The target is a bacterial TolC family protein.

Target sequence: MASWNFWEWGRTKYGENAKRRRLSQAKIARQKTIDQARLEVEVSYLKARESEKNILAVEKAVEQAKENRRITEERYKEQVATSVDTLVAQNLLTITQVNFFNALYDFKIAEAFLQKAANLEILE

Starting minibinder: DDFEKLLQQLTVAAEKLFDLIHRDDDDDDDDDDDDDIEEEKEELKEFLENILDKLKEMDDDGNPTVQTVITAAKKLIALL

Co-folded model of the target and the binder:
């Protein structure tokens, strides 16, 4: 008598397929979490790099605002610019200098977020 | 005028802070640089605190422009 049982084989096969499907879903969910952590590191890296480049750009803007104020003061002395023109130039210089200070701060904050994101990726 | 001089000093200090950040990043094999960088950070911090004190003395009735600069100076000090 063959001991092969068609009903037992079918029931065992369905149970193994259901287990395999649940393991595959858990593996996909874990991979999705890993991919999300890597994306966060990449975004944080690009933000830190962009913040660093912004420091250089704002530093150049400070030099341009200083020159604009110097020229405007000379034109005011020559009576071809008004006191309103000198006030505007001074305000622009002040705003640009503050932007430079904030750009340095923003870069260090972005760097700290990158370090945090990289550490969380390692923790698995 | 005095406010503008303090802003210029803050800008120079911020440029030095940016340079220190870059040197801290490039430290490969030179242990002597660590001691120099820490001393430069302390000197820069004292310089910035002196500027901040002077800015606070200029704070007439909570002038928004002066307050904005004070806030930014505090942020720079917090990095050190």
């Amino acid at each position: 008598m063959a001991s092969w049982n068609f009903w037992e084989w079918g029931r065992t096969k369905y149970g193994e397929n259901a287990k395999r499907r649940r393991l595959s879903q858990a593996k996909i969910a874990r991979q999705k979490t890993i991919d999300q952590a890597r994306l966060e590191v990449e975004v944080s890296y690009l933000k830190a790099r962009e913040s660093e480049k912004n420091i250089l750009a704002v530093e150049k803007a400070v030099e341009q605002a200083k020159e604009n104020r110097r020229i405007t003061e000379e034109r005011y002395k020559e009576q071809v610019a008004t006191s309103v023109d000198t006030l505007v130039a001074q305000n622009l210089l002040t705003i640009t200098q503050v932007n430079f200070f904030n750009a340095l701060y923003d870069f260090k904050i972005a760097e700290a977020f990158l370090q945090k994101a990289a550490n969380l990726e390692i923790l698995e | 005028d005095d406010f503008e001089k303090l802003l210029q000093q803050l800008t120079v200090a911020a440029e030095k802070l940016f340079d220190l950040i870059h040197r801290d990043d490039d430290d490969d094999d030179d242990d002597d640089d660590d001691d120099d960088i820490e001393e430069e950070k302390e000197e820069l911090k004292e310089f910035l605190e002196n500027i901040l004190d002077k800015l606070k003395e200029m704070d007439d009735d909570g002038n928004p422009t002066v307050q904005t600069v004070i806030t930014a100076a505090k942020k720079l000090i917090a990095l050190l």

All structures and outcomes here are model predictions, and none comes from an experiment.

The first mutant is F18Y, in binder helix 1, where the phenylalanine rests against the target's I55, L56 and L104. Computed binding goes down. The tyrosine keeps I55 and L104 but loses L56, and its hydroxyl is probably an awkward fit among these aliphatic side chains. The starting design remains the current lead.

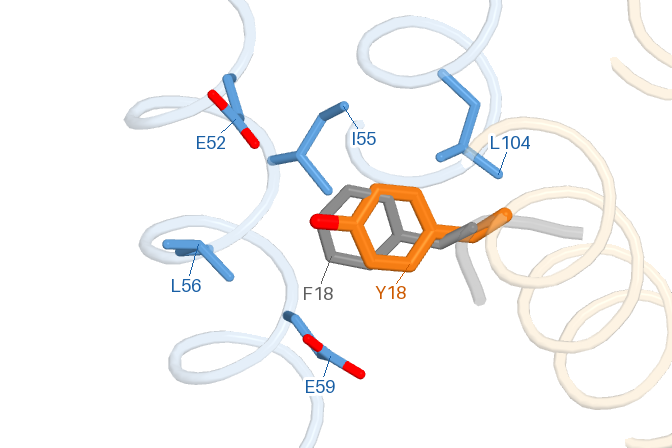
F18Y beside target E52, I55, L56, E59 and L104, with the old side chain in gray, the new one in orange and target residues in blue. In every panel, a dashed line is a polar contact in that particular model; the discussion ignores those that don't recur across predictions.

L7V shortens a helix 1 leucine that touches target T94, Q97 and F101. This mutant is a better predicted binder and becomes the current lead. Valine retains only Q97, while the neighboring binder Q8 gains a hydrogen bond to that same glutamine. The smaller side chain may let the helix settle where this polar contact can form.

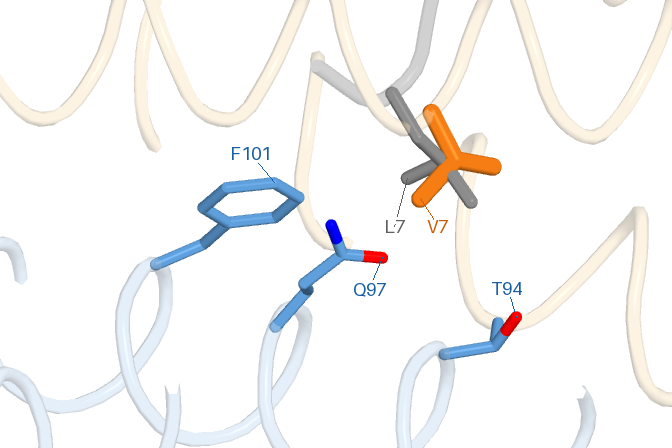
L7V with target T94, Q97 and F101.

In helix 3, K75F replaces a lysine that hydrogen-bonds to target N102 and lies against Y105. The edit is expected to reduce affinity sharply and is dropped. The mutant has no reliably modelled binding position, so its contacts can't be read. Phenylalanine cannot donate the lysine's hydrogen bond, and a rigid ring may fit poorly where a flexible chain lies.

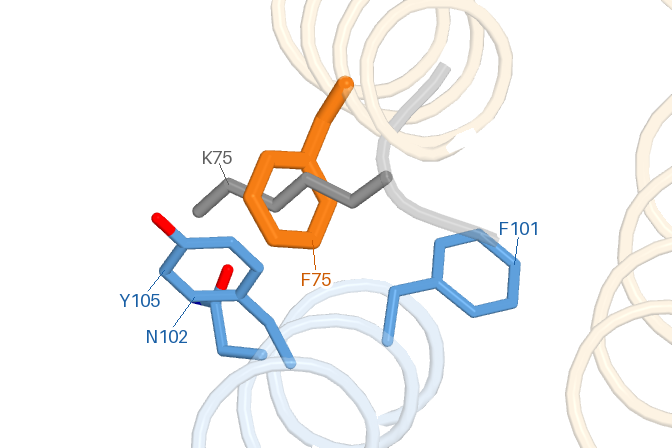
K75F near target F101, N102 and Y105.

D25L/T68F changes a helix 1 aspartate close to the target's similarly charged E111, along with a helix 3 threonine touching target V98. The pair comes out far behind in the prediction and is not kept. How it would sit on the target is uncertain. Crowding by the new ring near V98 is plausible, but the leucine could also contribute.

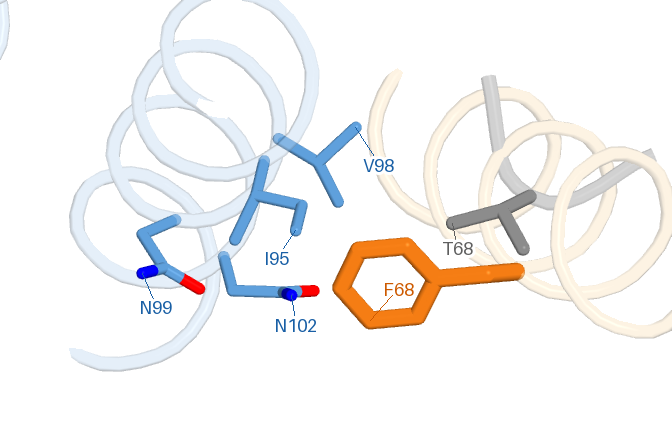
T68F with target I95, V98, N99 and N102.

L79V trims a leucine at the end of helix 3 that contacts target L104, Y105 and K108. Computed binding goes up, making L7V/L79V the current lead. Valine keeps Y105 and K108 and gives up L104. Binder A78 now reaches Y105, while binder I21 loses K108. Less bulk may let the end of the helix lie more comfortably against the tyrosine.

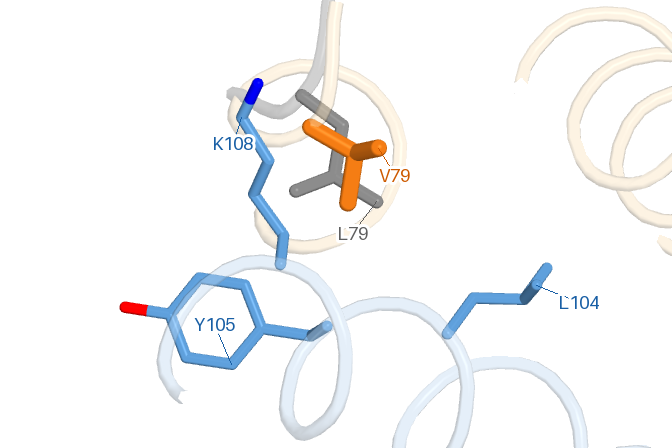
L79V beside target L104, Y105 and K108.

D25R reverses the charge of the helix 1 aspartate near target E111. Predicted affinity is about the same, so the current lead stays. The arginine forms a salt bridge with target E52 and leans on F107. Those contacts look attractive, but the cost of ordering and desolvating a long charged side chain may cancel their benefit.

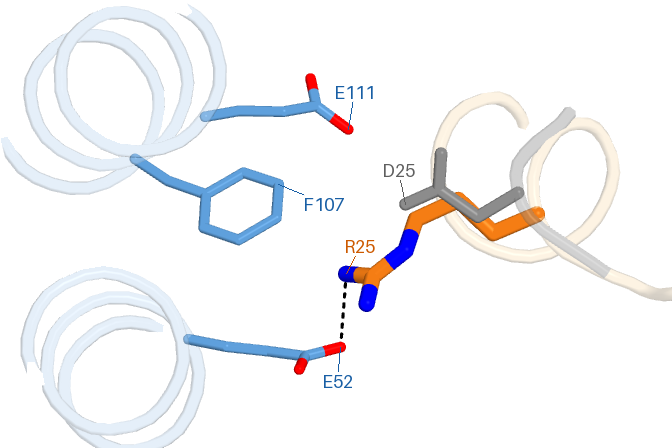
D25R with target E52, F107 and E111.

In E4Y/A72E, the original helix 1 glutamate pairs with target R69 and touches Q90, and the helix 3 alanine sits against target F101. This is a much poorer predicted binder, and both edits are discarded. No trustworthy arrangement of the complex emerges. Tyrosine cannot make the salt bridge, and glutamate brings bulk and charge up to an aromatic ring, so either could be responsible.

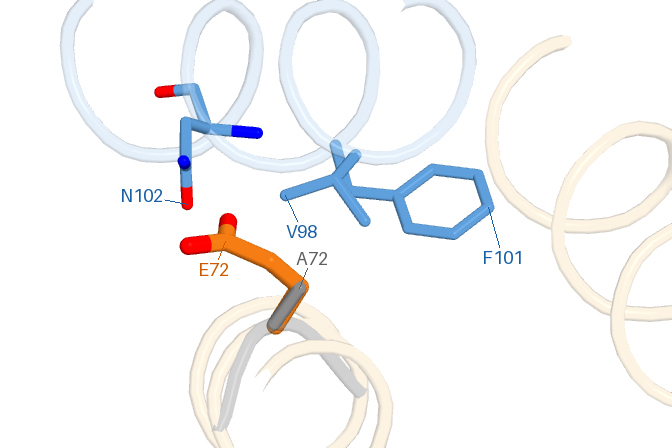
A72E, overlaid on the earlier design's pose, with target V98, F101 and N102.

F3N/V69I alters a helix 1 phenylalanine resting on target T94 and a helix 3 valine that only grazes target T94 and V98. Computed binding goes down steeply, leaving the current lead in place. The mutant's placement is too uncertain to assign contacts. Losing the ring or enlarging the valine might disturb how the binder's helices fit together, though the effects can't be separated.

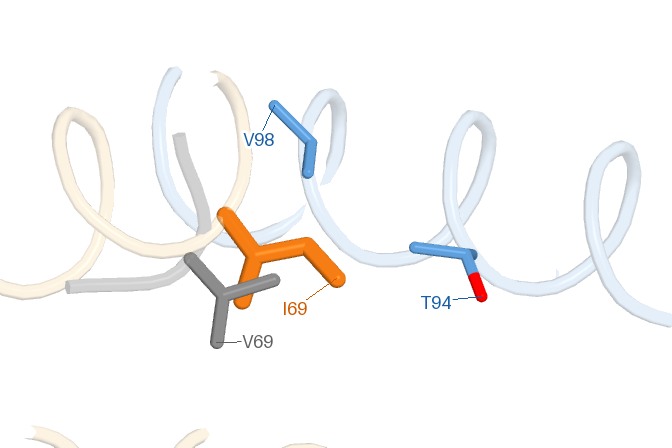
V69I near target T94 and V98.

A72S adds a hydroxyl to the helix 3 alanine facing target F101. The mutant comes out well behind in the prediction and is set aside. Serine keeps F101 and hydrogen-bonds to target N102, while binder K75 loses its own bond to N102 and binder A78 leaves target Y105. The serine may compete with the lysine or nudge the helix in this particular sequence, but that is only a tentative reading.

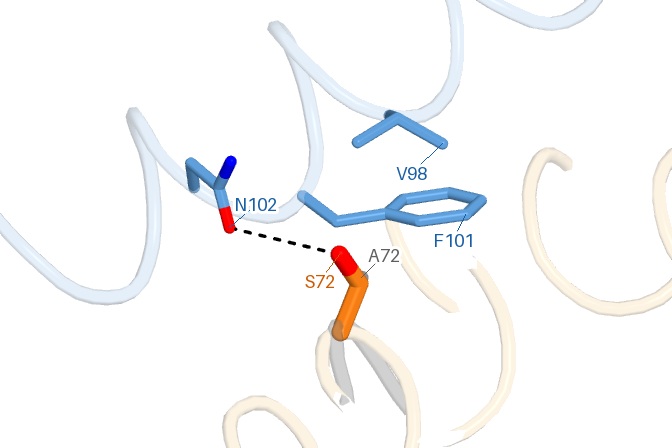
A72S with target V98, F101 and N102.

Q8E/K75T edits the helix 1 glutamine bonded to target Q97 and the helix 3 lysine that meets target N102 and Y105. The combination is expected to reduce affinity greatly and is not carried forward.

Binder E8 keeps the Q97 bond and adds a salt bridge to target K66, whereas binder T75 holds only Y105. Elsewhere, binder V79 gains target L104, but binder F3 and E4 lose target T94 and R69, respectively. Removing the lysine is a reasonable suspect given K75F, although the shifts at the start of helix 1 could matter too.

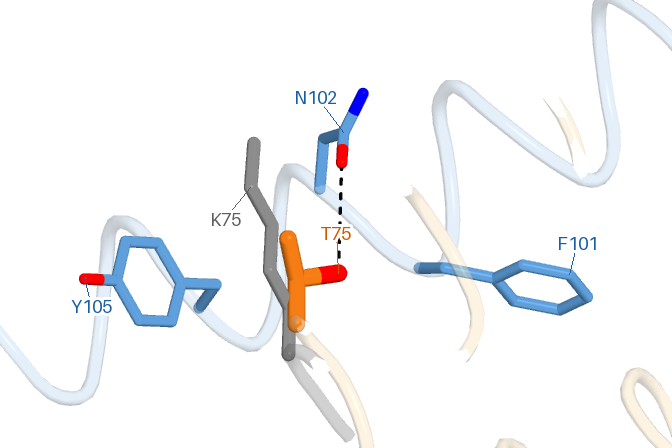
K75T beside target F101, N102 and Y105.

Q8D/H22R lies entirely in helix 1, replacing the glutamine bonded to target Q97 and a histidine that now just brushes target E52. It comes out ahead in the prediction, and the current lead becomes L7V/Q8D/H22R/L79V.

The aspartate preserves the Q97 hydrogen bond and forms a salt bridge with target R69. The new arginine finds no lasting partner, and binder F3 loses target T94. Charge pairing at position 8 is the most visible explanation, but neither edit is tested alone.

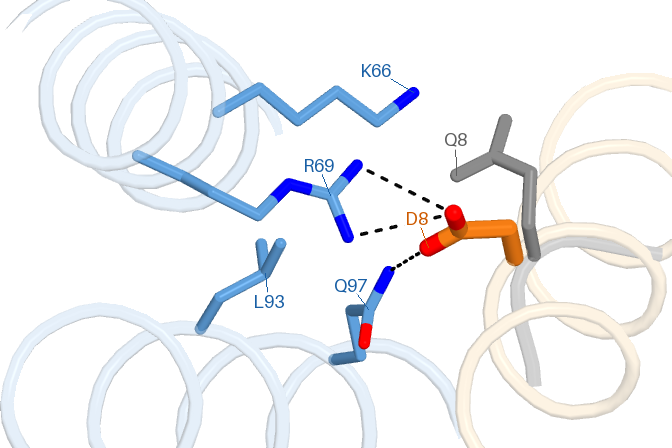
Q8D with target K66, R69, L93 and Q97.

A14D/E15L changes the middle of helix 1. The alanine sits against target F100 and F101, and the glutamate touches F100 and pairs with target K66, close to the acidic E63. The result is a far poorer predicted binder, which is dropped.

Binder D14 now contacts target F100, F101 and L104, and binder L15 contacts target E59 and F100. Binder L17 and I21 both gain L104, I21 regains target K108, and binder A78 loses target Y105. Burying a carboxylate among hydrophobic residues, giving up the K66 salt bridge, or both probably outweighs the added packing.

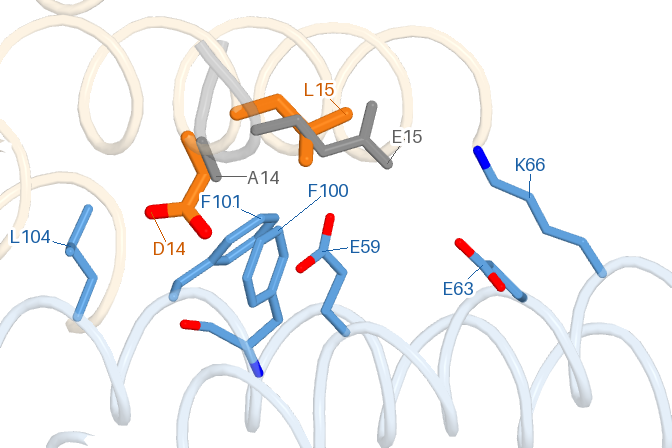
A14D/E15L among target E59, E63, K66, F100, F101 and L104.

A72S is now made on the lead that carries Q8D/H22R, where the alanine still rests on target F101. Computed binding is essentially unchanged, and the alanine stays. Serine again touches F101 and bonds to target N102, this time without displacing other contacts. Its effect seems to depend on the surrounding sequence, and the extra hydrogen bond brings no evident gain.

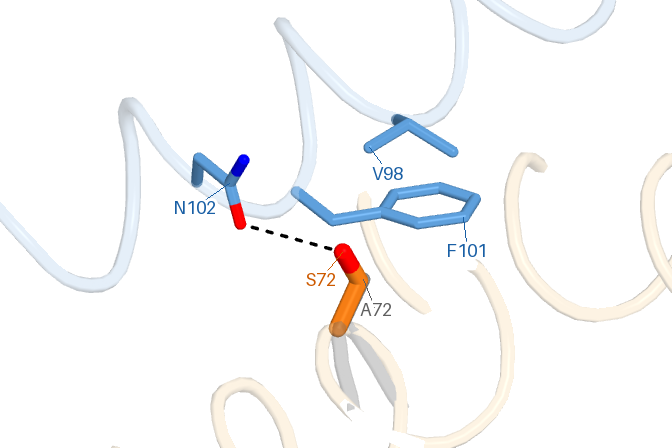
A72S beside target V98, F101 and N102.

D25R is also tried on this lead, whose aspartate lies near both E52 and E111 of the target. The mutant comes out level in the prediction and is not adopted. Arginine again makes a salt bridge to E52. Swapping repulsion for attraction may count for little here because water screens charges at the edge of an interface.

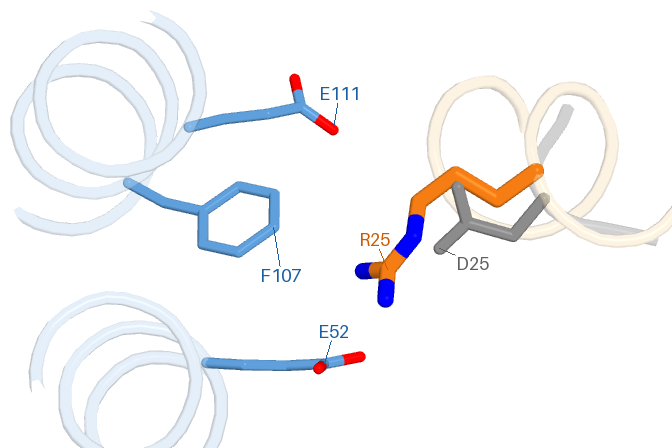
D25R near target E52, F107 and E111.

L17F enlarges a helix 1 leucine in marginal contact with target L104. It is expected to leave affinity about where it is, so the current lead stands. The ring lies against L104 and target K108, and binder F3, V7 and I21 pick up target T94, F101 and K108, respectively. Binder K75 and A78, however, lose target N102 and Y105. Gains along helix 1 may be offset by losses along helix 3.

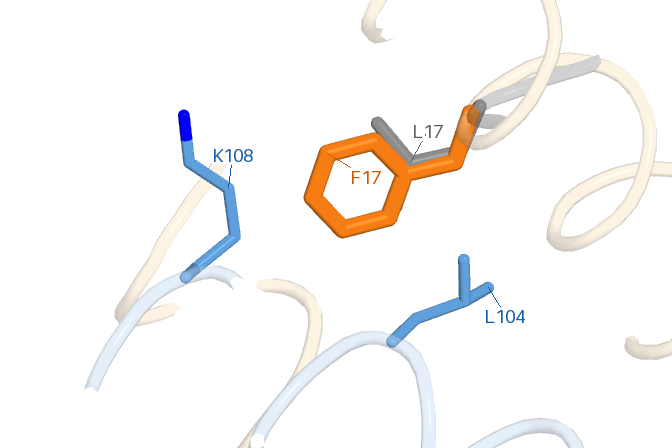
L17F with target L104 and K108.

L10Q/L76V replaces a helix 1 leucine touching target F101 and a helix 3 leucine touching both F101 and target L104. Computed binding goes down a long way, and neither edit is kept.

Both new residues still reach F101, but the valine misses L104. Binder T11, K75 and A78 lose target F101, N102 and Y105, respectively, while binder F3 regains target T94. Added polarity at one position and less bulk at the other probably loosen the hydrophobic cover around F101, though their shares are unknown.

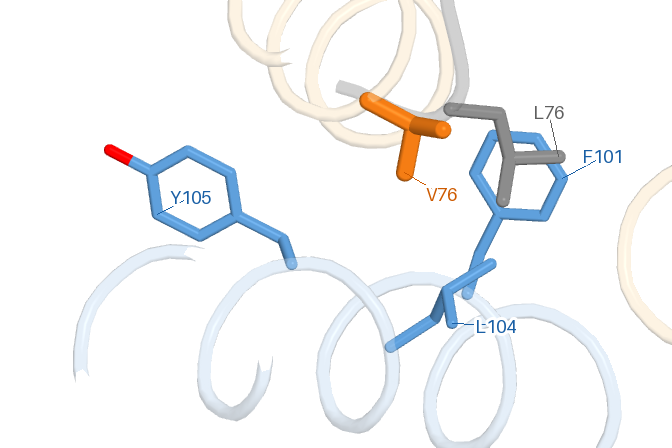
L76V beside target F101, L104 and Y105.

D26A removes a helix 1 charge that has no persistent partner on the target. The mutant is neither a better nor a poorer predicted binder, and the current lead is retained. Alanine also stays clear of the target, although binder V7 gains target F101. The position is likely too remote to matter much.

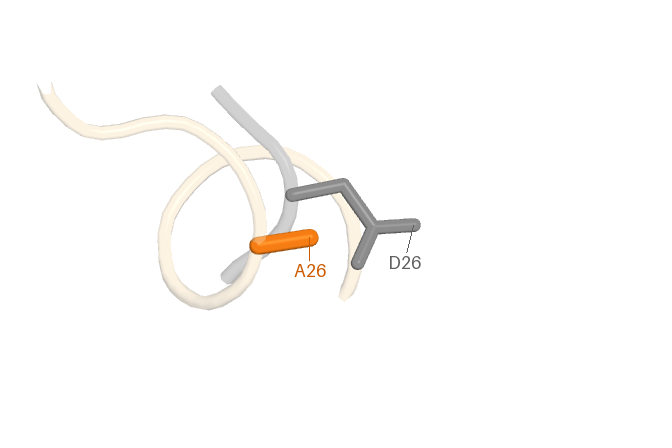
D26A, with no target residue near enough to draw.

L17F/A72S combines edits to the helix 1 leucine skimming target L104 and the helix 3 alanine on target F101. Computed binding holds roughly steady, so the pair is not taken up.

Binder F17 meets L104 and target K108, and binder S72 keeps F101 and bonds to target N102. The gains and losses seen with L17F alone recur, and binder D25 is no longer near target E111. Since binder K75 and A78 lose N102 and Y105 here without a net penalty, those losses alone don't explain the large drop in the first A72S mutant.

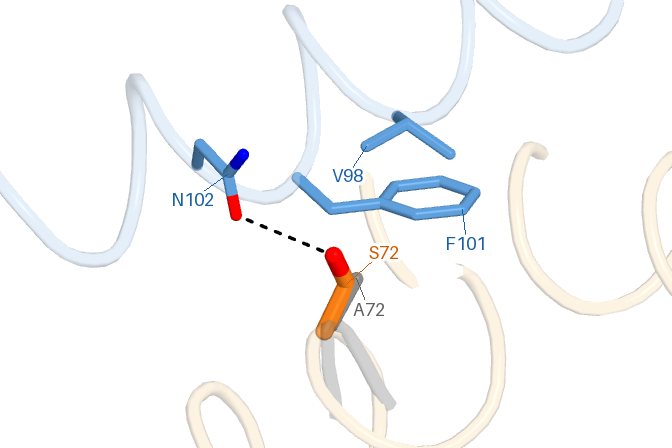
The A72S edit of L17F/A72S, with target V98, F101 and N102.

The best design overall is L7V/Q8D/H22R/L79V, a far better predicted binder than the start, with a confidently modelled interface.

Final sequence: DDFEKLVDQLTVAAEKLFDLIRRDDDDDDDDDDDDDIEEEKEELKEFLENILDKLKEMDDDGNPTVQTVITAAKKLIAVL

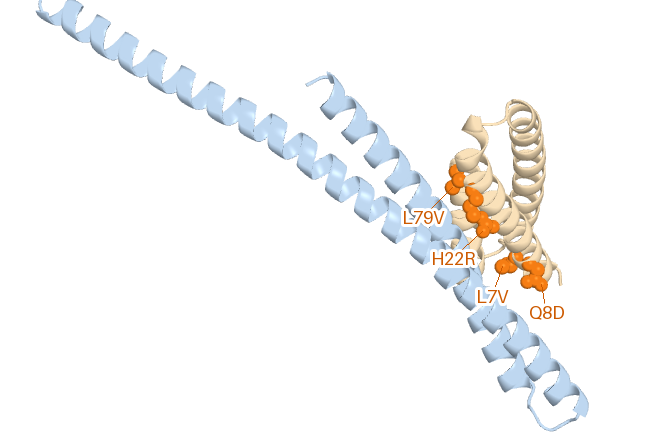
The final complex, with the target in pale blue, the binder in pale orange and side chains that differ from the start as orange spheres.

The predictions favor a binder whose helices 1 and 3 cover the target's F100, F101, L104 and Y105 with closely fitted nonpolar side chains. On the binder, that means alanine at 14 and 72, leucine at 10 and 76, and phenylalanine at 18, which also reaches target I55 and L56. At binder positions 7 and 79, valine is preferred to leucine.

Around that center, the favored design uses polar partners: binder D8 for target R69 and Q97, T11 for target Q97, E15 for target K66, and K75 for target N102 and Y105. Support for D8 comes only together with R22, and positions 10, 14, 15 and 76 are likewise tested only in pairs.

The predictions argue against a hydroxyl on binder residue 18 and against replacing K75. Less directly, they disfavor acids at 14 or 72, a bulky ring at 68, and thinner hydrophobic cover over target F101. Extra contacts from 17 or 25 bring no computed gain, so aim for a snug fit on the aromatic patch and keep charged side chains at its rim.